# Designing a minibinder around a loop arginine

An arginine sits in a surface loop of a bacterial cytokinin riboside 5'-monophosphate phosphoribohydrolase, just past a short helix bearing isoleucine and leucine. It offers a partner positive charge, hydrogen bonds and a long flank to rest against. This enzyme is the target of our 66-residue helical minibinder.

Target sequence: MNRTICVFASSSDHVAEIYYRKAEELGGLIAREGDSLIFGAGEIGLMGALGRAVRSGGGRVIGVIPEILNRKGIVFENSHELIVTPTMGERKQIMEERADAFIGLPGGFGTLEEIIEVITLKQLGYHHKAIVLLNTNGFYDSLHDLFDELFRERFIDDIFRDLYAIVDEPRAAMDYLNDYRQKDYASKV

Starting binder: SRFEKHLDDYREYGRRFARLFANDTGERGEIIRRFHEAAENADPEAEDLFTELLLRFDSIRQLFFS

Computed backbone of the complex, before any changes:
Amino acid sequence: MNRTICVFASSSDHVAEIYYRKAEELGGLIAREGDSLIFGAGEIGLMGALGRAVRSGGGRVIGVIPEILNRKGIVFENSHELIVTPTMGERKQIMEERADAFIGLPGGFGTLEEIIEVITLKQLGYHHKAIVLLNTNGFYDSLHDLFDELFRERFIDDIFRDLYAIVDEPRAAMDYLNDYRQKDYASKV
Amino acid sequence: SRFEKHLDDYREYGRRFARLFANDTGERGEIIRRFHEAAENADPEAEDLFTELLLRFDSIRQLFFS
Repeated sequence: MNRTICVFASSSDHVAEIYYRKAEELGGLIAREGDSLIFGAGEIGLMGALGRAVRSGGGRVIGVIPEILNRKGIVFENSHELIVTPTMGERKQIMEERADAFIGLPGGFGTLEEIIEVITLKQLGYHHKAIVLLNTNGFYDSLHDLFDELFRERFIDDIFRDLYAIVDEPRAAMDYLNDYRQKDYASKV
Repeated sequence: SRFEKHLDDYREYGRRFARLFANDTGERGEIIRRFHEAAENADPEAEDLFTELLLRFDSIRQLFFS
């Protein structure tokens, strides 16, 4: 069954090669599983590396980009569907609504904001989709420690520990999505 | 045209980039100053300068992409 996987990825073009290789490996796995990618439609950086890898593997790609950024060399041109939005807010909303699951690659504050938003929406019951952080090069080790502190200090109830997963390899991300069973927290009676 | 539709946005971005990168004496700073001036004067060159800034500089793309 084809899933639509939303991947949050950086447009940064000057990060270590390991981040590119793992994004490309993930893109190949998405294609191999028969899944579709939905993403921010950037040509440059990890975003572009991911999109090219999915396309090279024969996978379907859905790009979502605001009109002001829809420019030659900036937008990922090789999408099967390109959704052009008036605003960045609408871009995020479409990506989140169309997705069946979320994977966050290493990135900056915008990537972190997107990840935390989908985690928060899941906690609040607005969706029941899988959320995975790809911990390339240990990038998310410090975030993992911070998240553990949120539970330890009781800012978040332990019942919410399974809202997300942090995994070290692209294959483990896909395995988590494949094994994930959607259960809303209201049905945990 | 895209330039005409977005002229107000280019003026806002030019002022923002000029503030954020005020101390940049390199090529990025030079292109930002040209972009800012072009946008303020409603010069269509602003369209190409904005695209160049997005293409060349991570720091500029980070203001628009996550």

All structures and binding changes here are computed, not measured. Each candidate mutates the parent, the best binder so far, and is compared with it.

## 1. H6F

The binder's His6, in helix 1, rests against target Ile68. With H6F, the binder is predicted to hold the target more strongly.

Phe6 touches both Ile68 and target Glu67, although binder Ser66 loses contact with target Gly110. A larger, nonpolar ring probably covers this helical surface better. H6F carries forward.

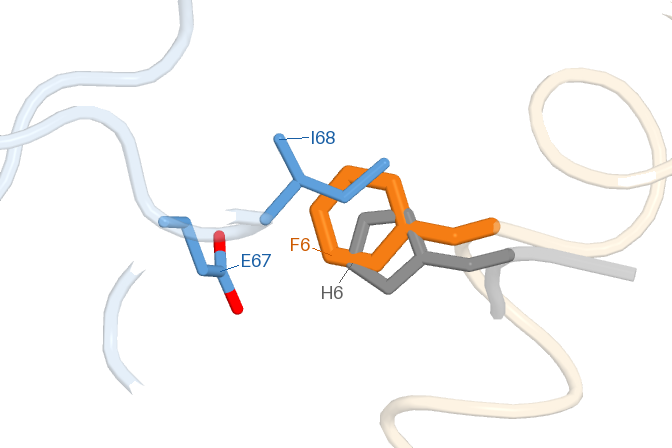
H6F beside target Glu67 and Ile68, with the old side chain in gray, the new one in orange and target residues in blue. Dashes in these pictures mark polar contacts in a single prediction; some don't hold up in repeat predictions, and the text doesn't count them.

## 2. E47D and F64M

Binder Glu47, in helix 3, forms a salt bridge and a backbone hydrogen bond with target Arg71, while Phe64, in helix 4, touches target Leu69. If we introduce E47D and F64M, we see tighter predicted binding.

The shorter acid and the flexible methionine preserve those interactions, and binder Arg2 loses a hydrogen bond to the target's Asn70 backbone. The contacts don't explain the gain, and neither mutation can claim it alone. Both join the parent.

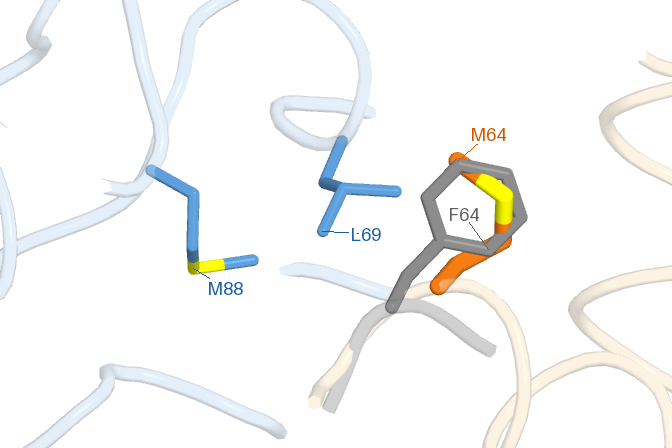
F64M with target Leu69 and Met88.

## 3. D47S and F65M

Binder Asp47 pairs with target Arg71, and Phe65, in helix 4, nestles among target Ser11, Met47, Leu69 and Ile74. Predicted affinity with D47S and F65M declines from the parent's.

Ser47 still hydrogen-bonds to Arg71 but cannot form a salt bridge, and Met65 retains only Ser11 and Ile74. Either loss could matter, as could shifts elsewhere. The parent stays.

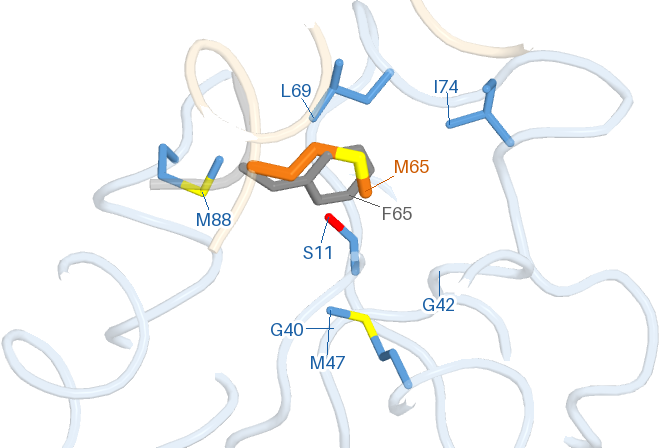
F65M amid target Ser11, Met47, Leu69, Ile74 and their neighbors.

## 4. L54M

Binder Leu54, in helix 3, lies against target Leu69 and Ile74. The short version for L54M: likely worse binding in the model.

Methionine reaches the same residues, while binder Phe50 trades target Ile68 for Leu69. Branched leucine may fit this hydrophobic patch more snugly, so it remains.

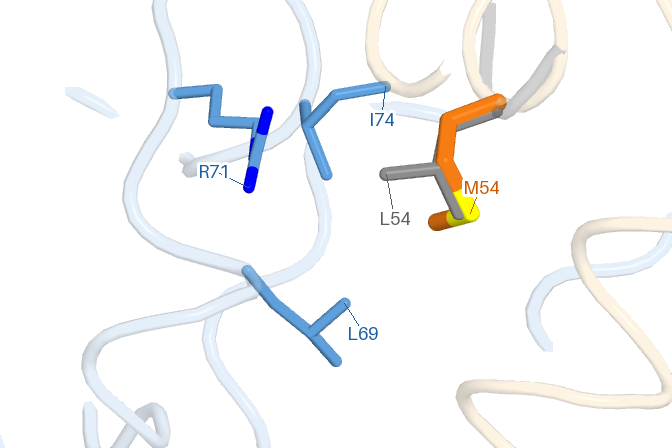
L54M near target Leu69, Arg71 and Ile74.

## 5. L63Y

Leu63, in the binder's helix 4, has no lasting contact with the target. Edited by L63Y, the binder is expected to bind more strongly.

Tyrosine makes no lasting contact either, though binder Phe65 now also touches target Gly42. The effect may be indirect, through how helix 4 sits, but the contacts leave the cause open. L63Y carries forward.

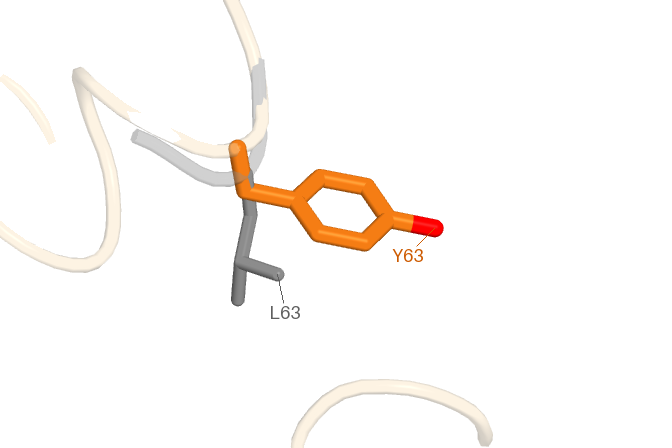
L63Y, with no target residue near enough to draw.

## 6. F65H

Binder Phe65 touches target Ser11, Gly42, Met47, Ile65, Leu69 and Ile74. If we introduce F65H, predicted binding holds roughly steady.

Histidine takes different partners, touching target Gly110 and Glu114 and hydrogen-bonding to the latter. That polar interaction may offset the lost hydrophobic packing. With no clear gain, the parent keeps Phe65.

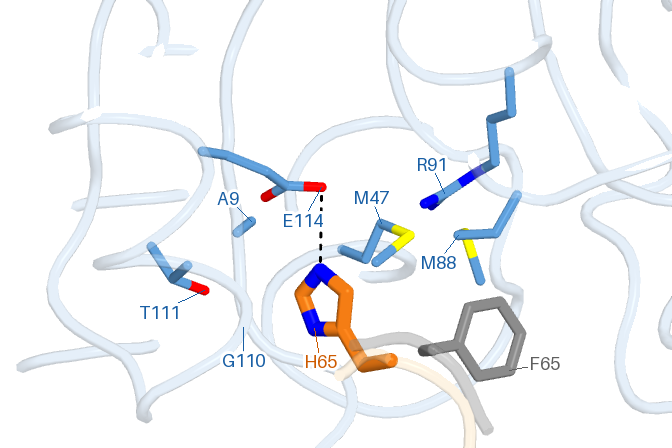
F65H with target residues including Met47, Gly110 and Glu114.

## 7. R2V and F50S

Binder Arg2, in helix 1, leans on target Arg71 despite their like charges, and Phe50, in helix 3, contacts target Ile68 and Arg71. Modelled affinity with R2V and F50S falls far below the parent's.

No reliable bound arrangement emerges, so new contacts cannot be read. Losing the ring that spans Ile68 and Arg71 is a plausible cause, but R2V may contribute. Neither is kept.

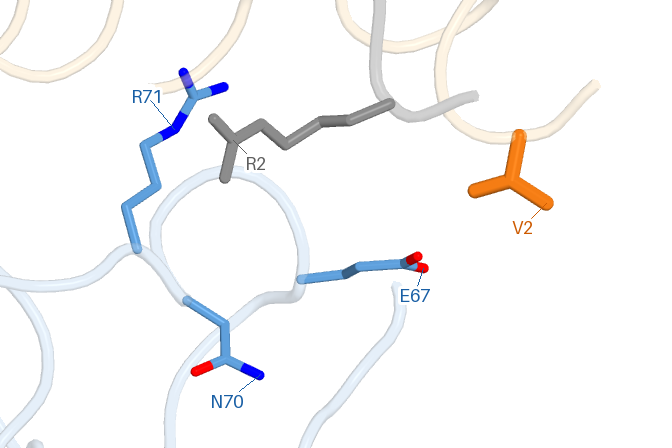
R2V, with the variant overlaid on the parent's pose, near target Glu67, Asn70 and Arg71.

## 8. T51Q

Binder Thr51, in helix 3, both touches and hydrogen-bonds to target Arg71. In short, T51Q is predicted to bind worse.

Glutamine still hydrogen-bonds to Arg71 and reaches the target's Lys72 backbone, but the close packing disappears. Compact threonine seems better sized for this spot, and it stays.

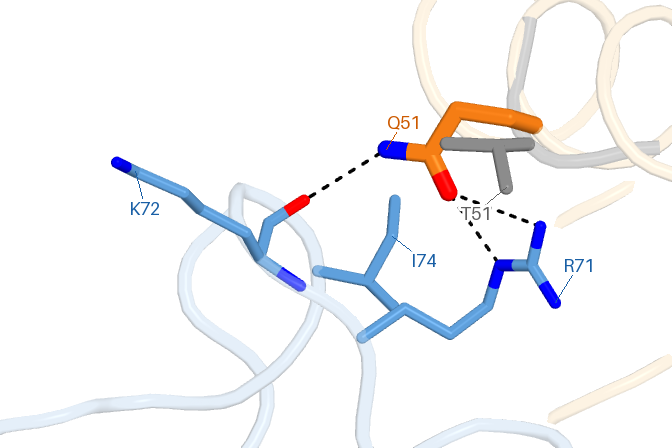
T51Q beside target Arg71, Lys72 and Ile74.

## 9. D47Y

Binder Asp47 holds target Arg71 through a salt bridge and a backbone hydrogen bond. Given D47Y, the binder is predicted to bind less strongly.

Tyrosine keeps the backbone bond and lies against Arg71, but the charge pairing is gone. Serine also lacked that charge in candidate 3, and this single mutation strengthens the case for an acid. Asp47 remains.

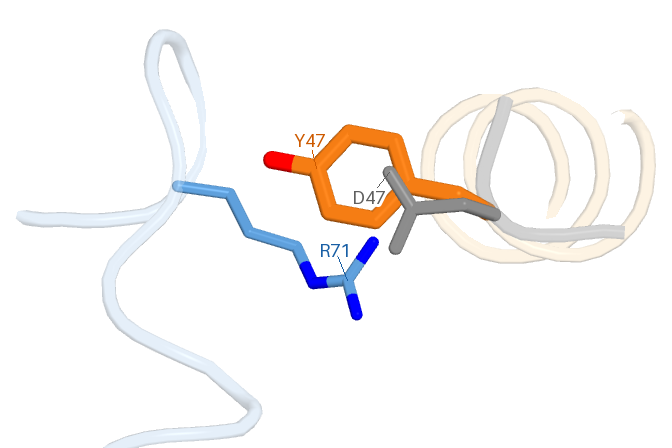
D47Y next to target Arg71.

## 10. F6P and T51Y

Binder Phe6 covers target Glu67 and Ile68, while Thr51 touches and hydrogen-bonds to target Arg71. If we introduce F6P and T51Y, we see far looser computed binding.

Pro6 makes no stable contact. Tyr51 touches Arg71 and Ile74 and bonds to the target's Ile68 backbone, but the hydrogen bonds from binder positions 10, 47 and 51 to Arg71 vanish. Proline may disturb helix 1 and tyrosine may crowd the loop; their effects cannot be separated. Both are dropped.

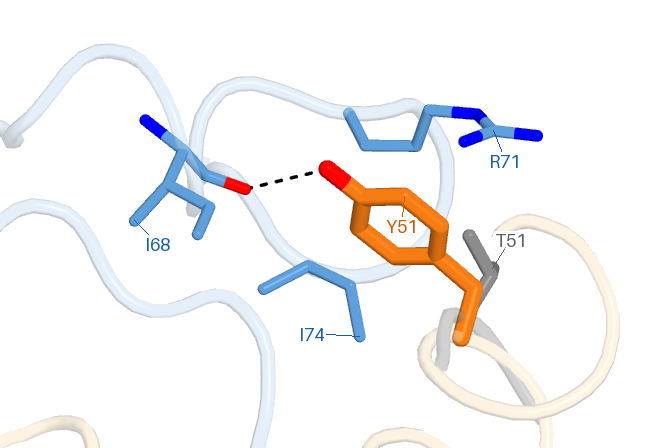
T51Y among target Ile68, Arg71 and Ile74.

## 11. F6S

The ring of binder Phe6 spans target Glu67 and Ile68. Expected affinity with F6S is lower than the parent's.

Serine only grazes Ile68, and binder Lys5 stops resting against Glu67. The small polar side chain probably leaves this surface uncovered. Phe6 stays.

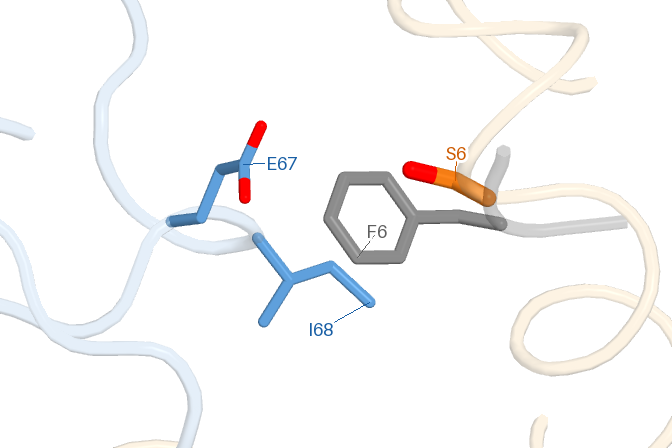
F6S facing target Glu67 and Ile68.

## 12. T51R

Binder Thr51 sits against target Arg71 and hydrogen-bonds to it. The short version for T51R: the prediction is worse binding.

Arg51 touches Arg71 but hydrogen-bonds to the target's Lys72 backbone instead, and binder Phe50 loses its contact with Arg71. Added positive charge may be unwelcome, though neutral glutamine also fell short, suggesting that size matters. The parent is unchanged.

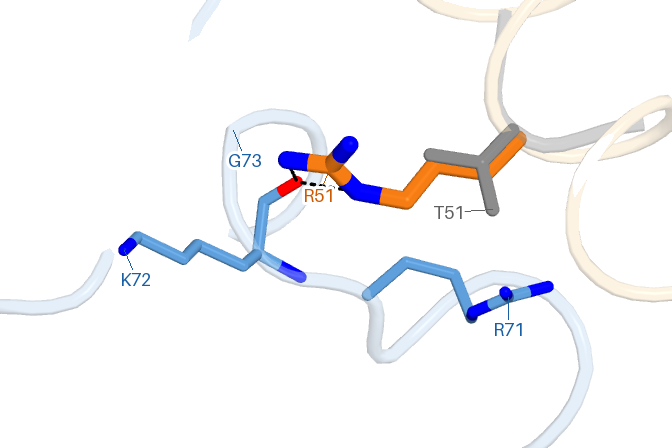
T51R alongside target Arg71, Lys72 and Gly73.

## 13. D58L and M64A

Binder Asp58, in helix 4, touches target Ser12 and His14, hydrogen-bonding to His14 and to the backbone of Asp13 and His14. Binder Met64 touches target Leu69. With D58L and M64A, the binder is predicted to bind far less strongly.

The model finds no trustworthy placement for it. Leucine's side chain cannot accept hydrogen bonds, and alanine may be too short to reach Leu69, so either could be responsible. Neither carries forward.

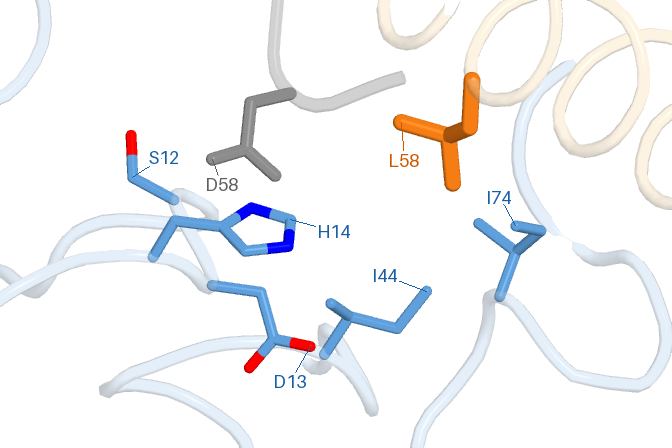
D58L, with the variant overlaid on the parent's pose, near target Ser12, Asp13 and His14.

## 14. D9F and D58Y

Binder Asp9, in helix 1, touches target Ile68, while Asp58 hydrogen-bonds to the target loop at Asp13 and His14. If we introduce D9F and D58Y, modelled binding becomes much looser.

Phe9 still meets Ile68, but binder Tyr10 no longer does. Tyr58 touches target Ser11, Ser12 and His14 without aspartate's hydrogen bonds, and binder Arg61 gains a salt bridge to Asp13. The loop may prefer a small hydrogen-bond acceptor, though neither replacement of Asp58 is tested alone. The parent stands.

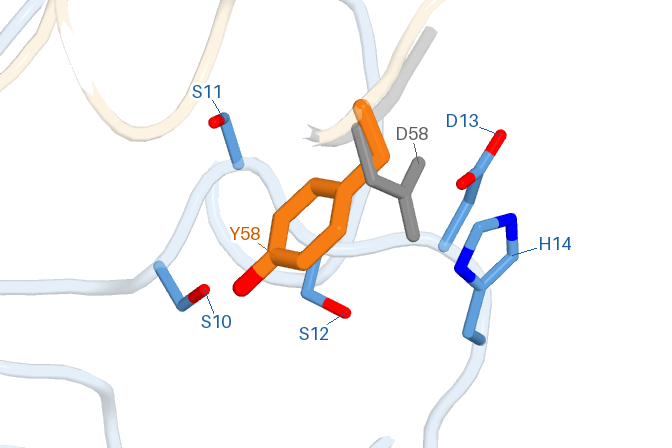
D58Y against the target loop from Ser10 to His14.

## 15. Y10E

Binder Tyr10, in helix 1, rests on target Ile68 and hydrogen-bonds to target Arg71. Predicted affinity with Y10E drops steeply from the parent's.

Glutamate might seem a natural partner for Arg71, yet it makes no persistent contact, and binder Lys5 loses its salt bridge to target Glu67. Tyrosine's combination of a nonpolar ring and a polar tip probably helps seat helix 1. Tyr10 stays.

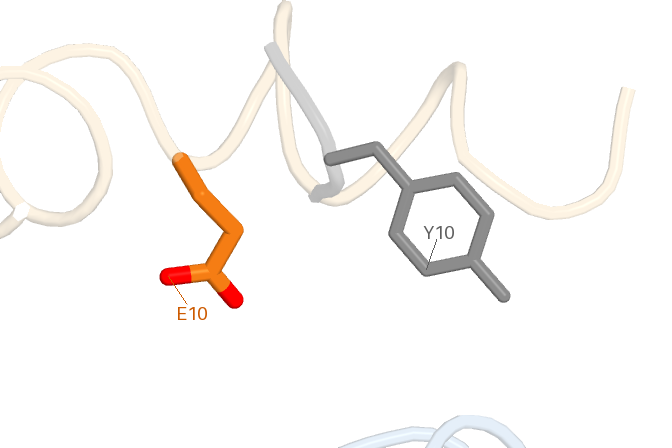
Y10E, with the parent overlaid on the new pose and no target residue near enough to draw.

## 16. F6I

Binder Phe6 lies across target Glu67 and Ile68. In short, F6I is predicted to bind far worse.

Isoleucine touches only Ile68. Binder Lys5 loses its packing and salt bridge with Glu67, and Arg2 no longer rests on target Arg71. Hydrophobicity alone appears insufficient: a flat ring may fit where a side chain branching near the backbone does not. Phe6 is retained.

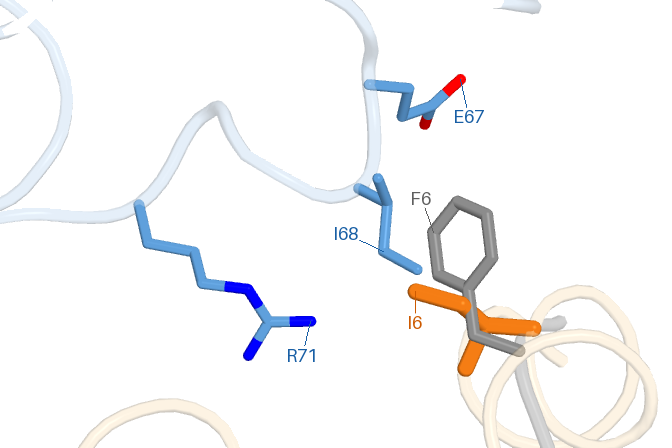
F6I near target Glu67, Ile68 and Arg71.

## What this target wants

The best design is candidate 5, carrying H6F, E47D, L63Y and F64M. Its interface is modelled with confidence, and it is predicted to bind far better than the starting binder.

Final binder: SRFEKFLDDYREYGRRFARLFANDTGERGEIIRRFHEAAENADPEADDLFTELLLRFDSIRQYMFS

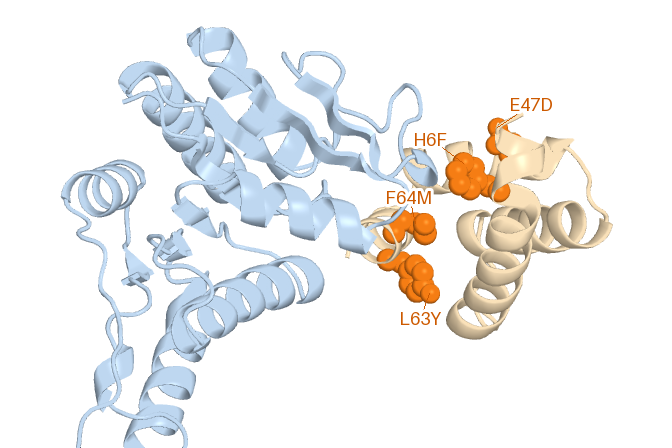
The final complex, with the target in pale blue, the binder in pale orange and side chains that differ from the start as orange spheres.

The predictions favor aromatic cover for target Ile68: phenylalanine at binder position 6, tyrosine at 10 and, less certainly, phenylalanine at 50. Around target Arg71, they favor an acid at binder position 47, compact threonine at 51 and Tyr10's hydroxyl.

Against target Leu69 and Ile74, leucine is preferred to methionine at binder position 54. Binder Met64 and Phe65 add packing there, although histidine at 65 does about as well with other partners. Binder Asp58 appears suited to the target's Ser12 to His14 loop, but the evidence for positions 50, 58 and 64 comes only from paired mutations. Tyrosine is favored at binder position 63 without direct contact.

The predictions argue against replacing the rings at binder positions 6 and 10 with small, branched or acidic side chains, removing the charge at 47, or lengthening 51. Leucine or tyrosine at 58 also looks risky.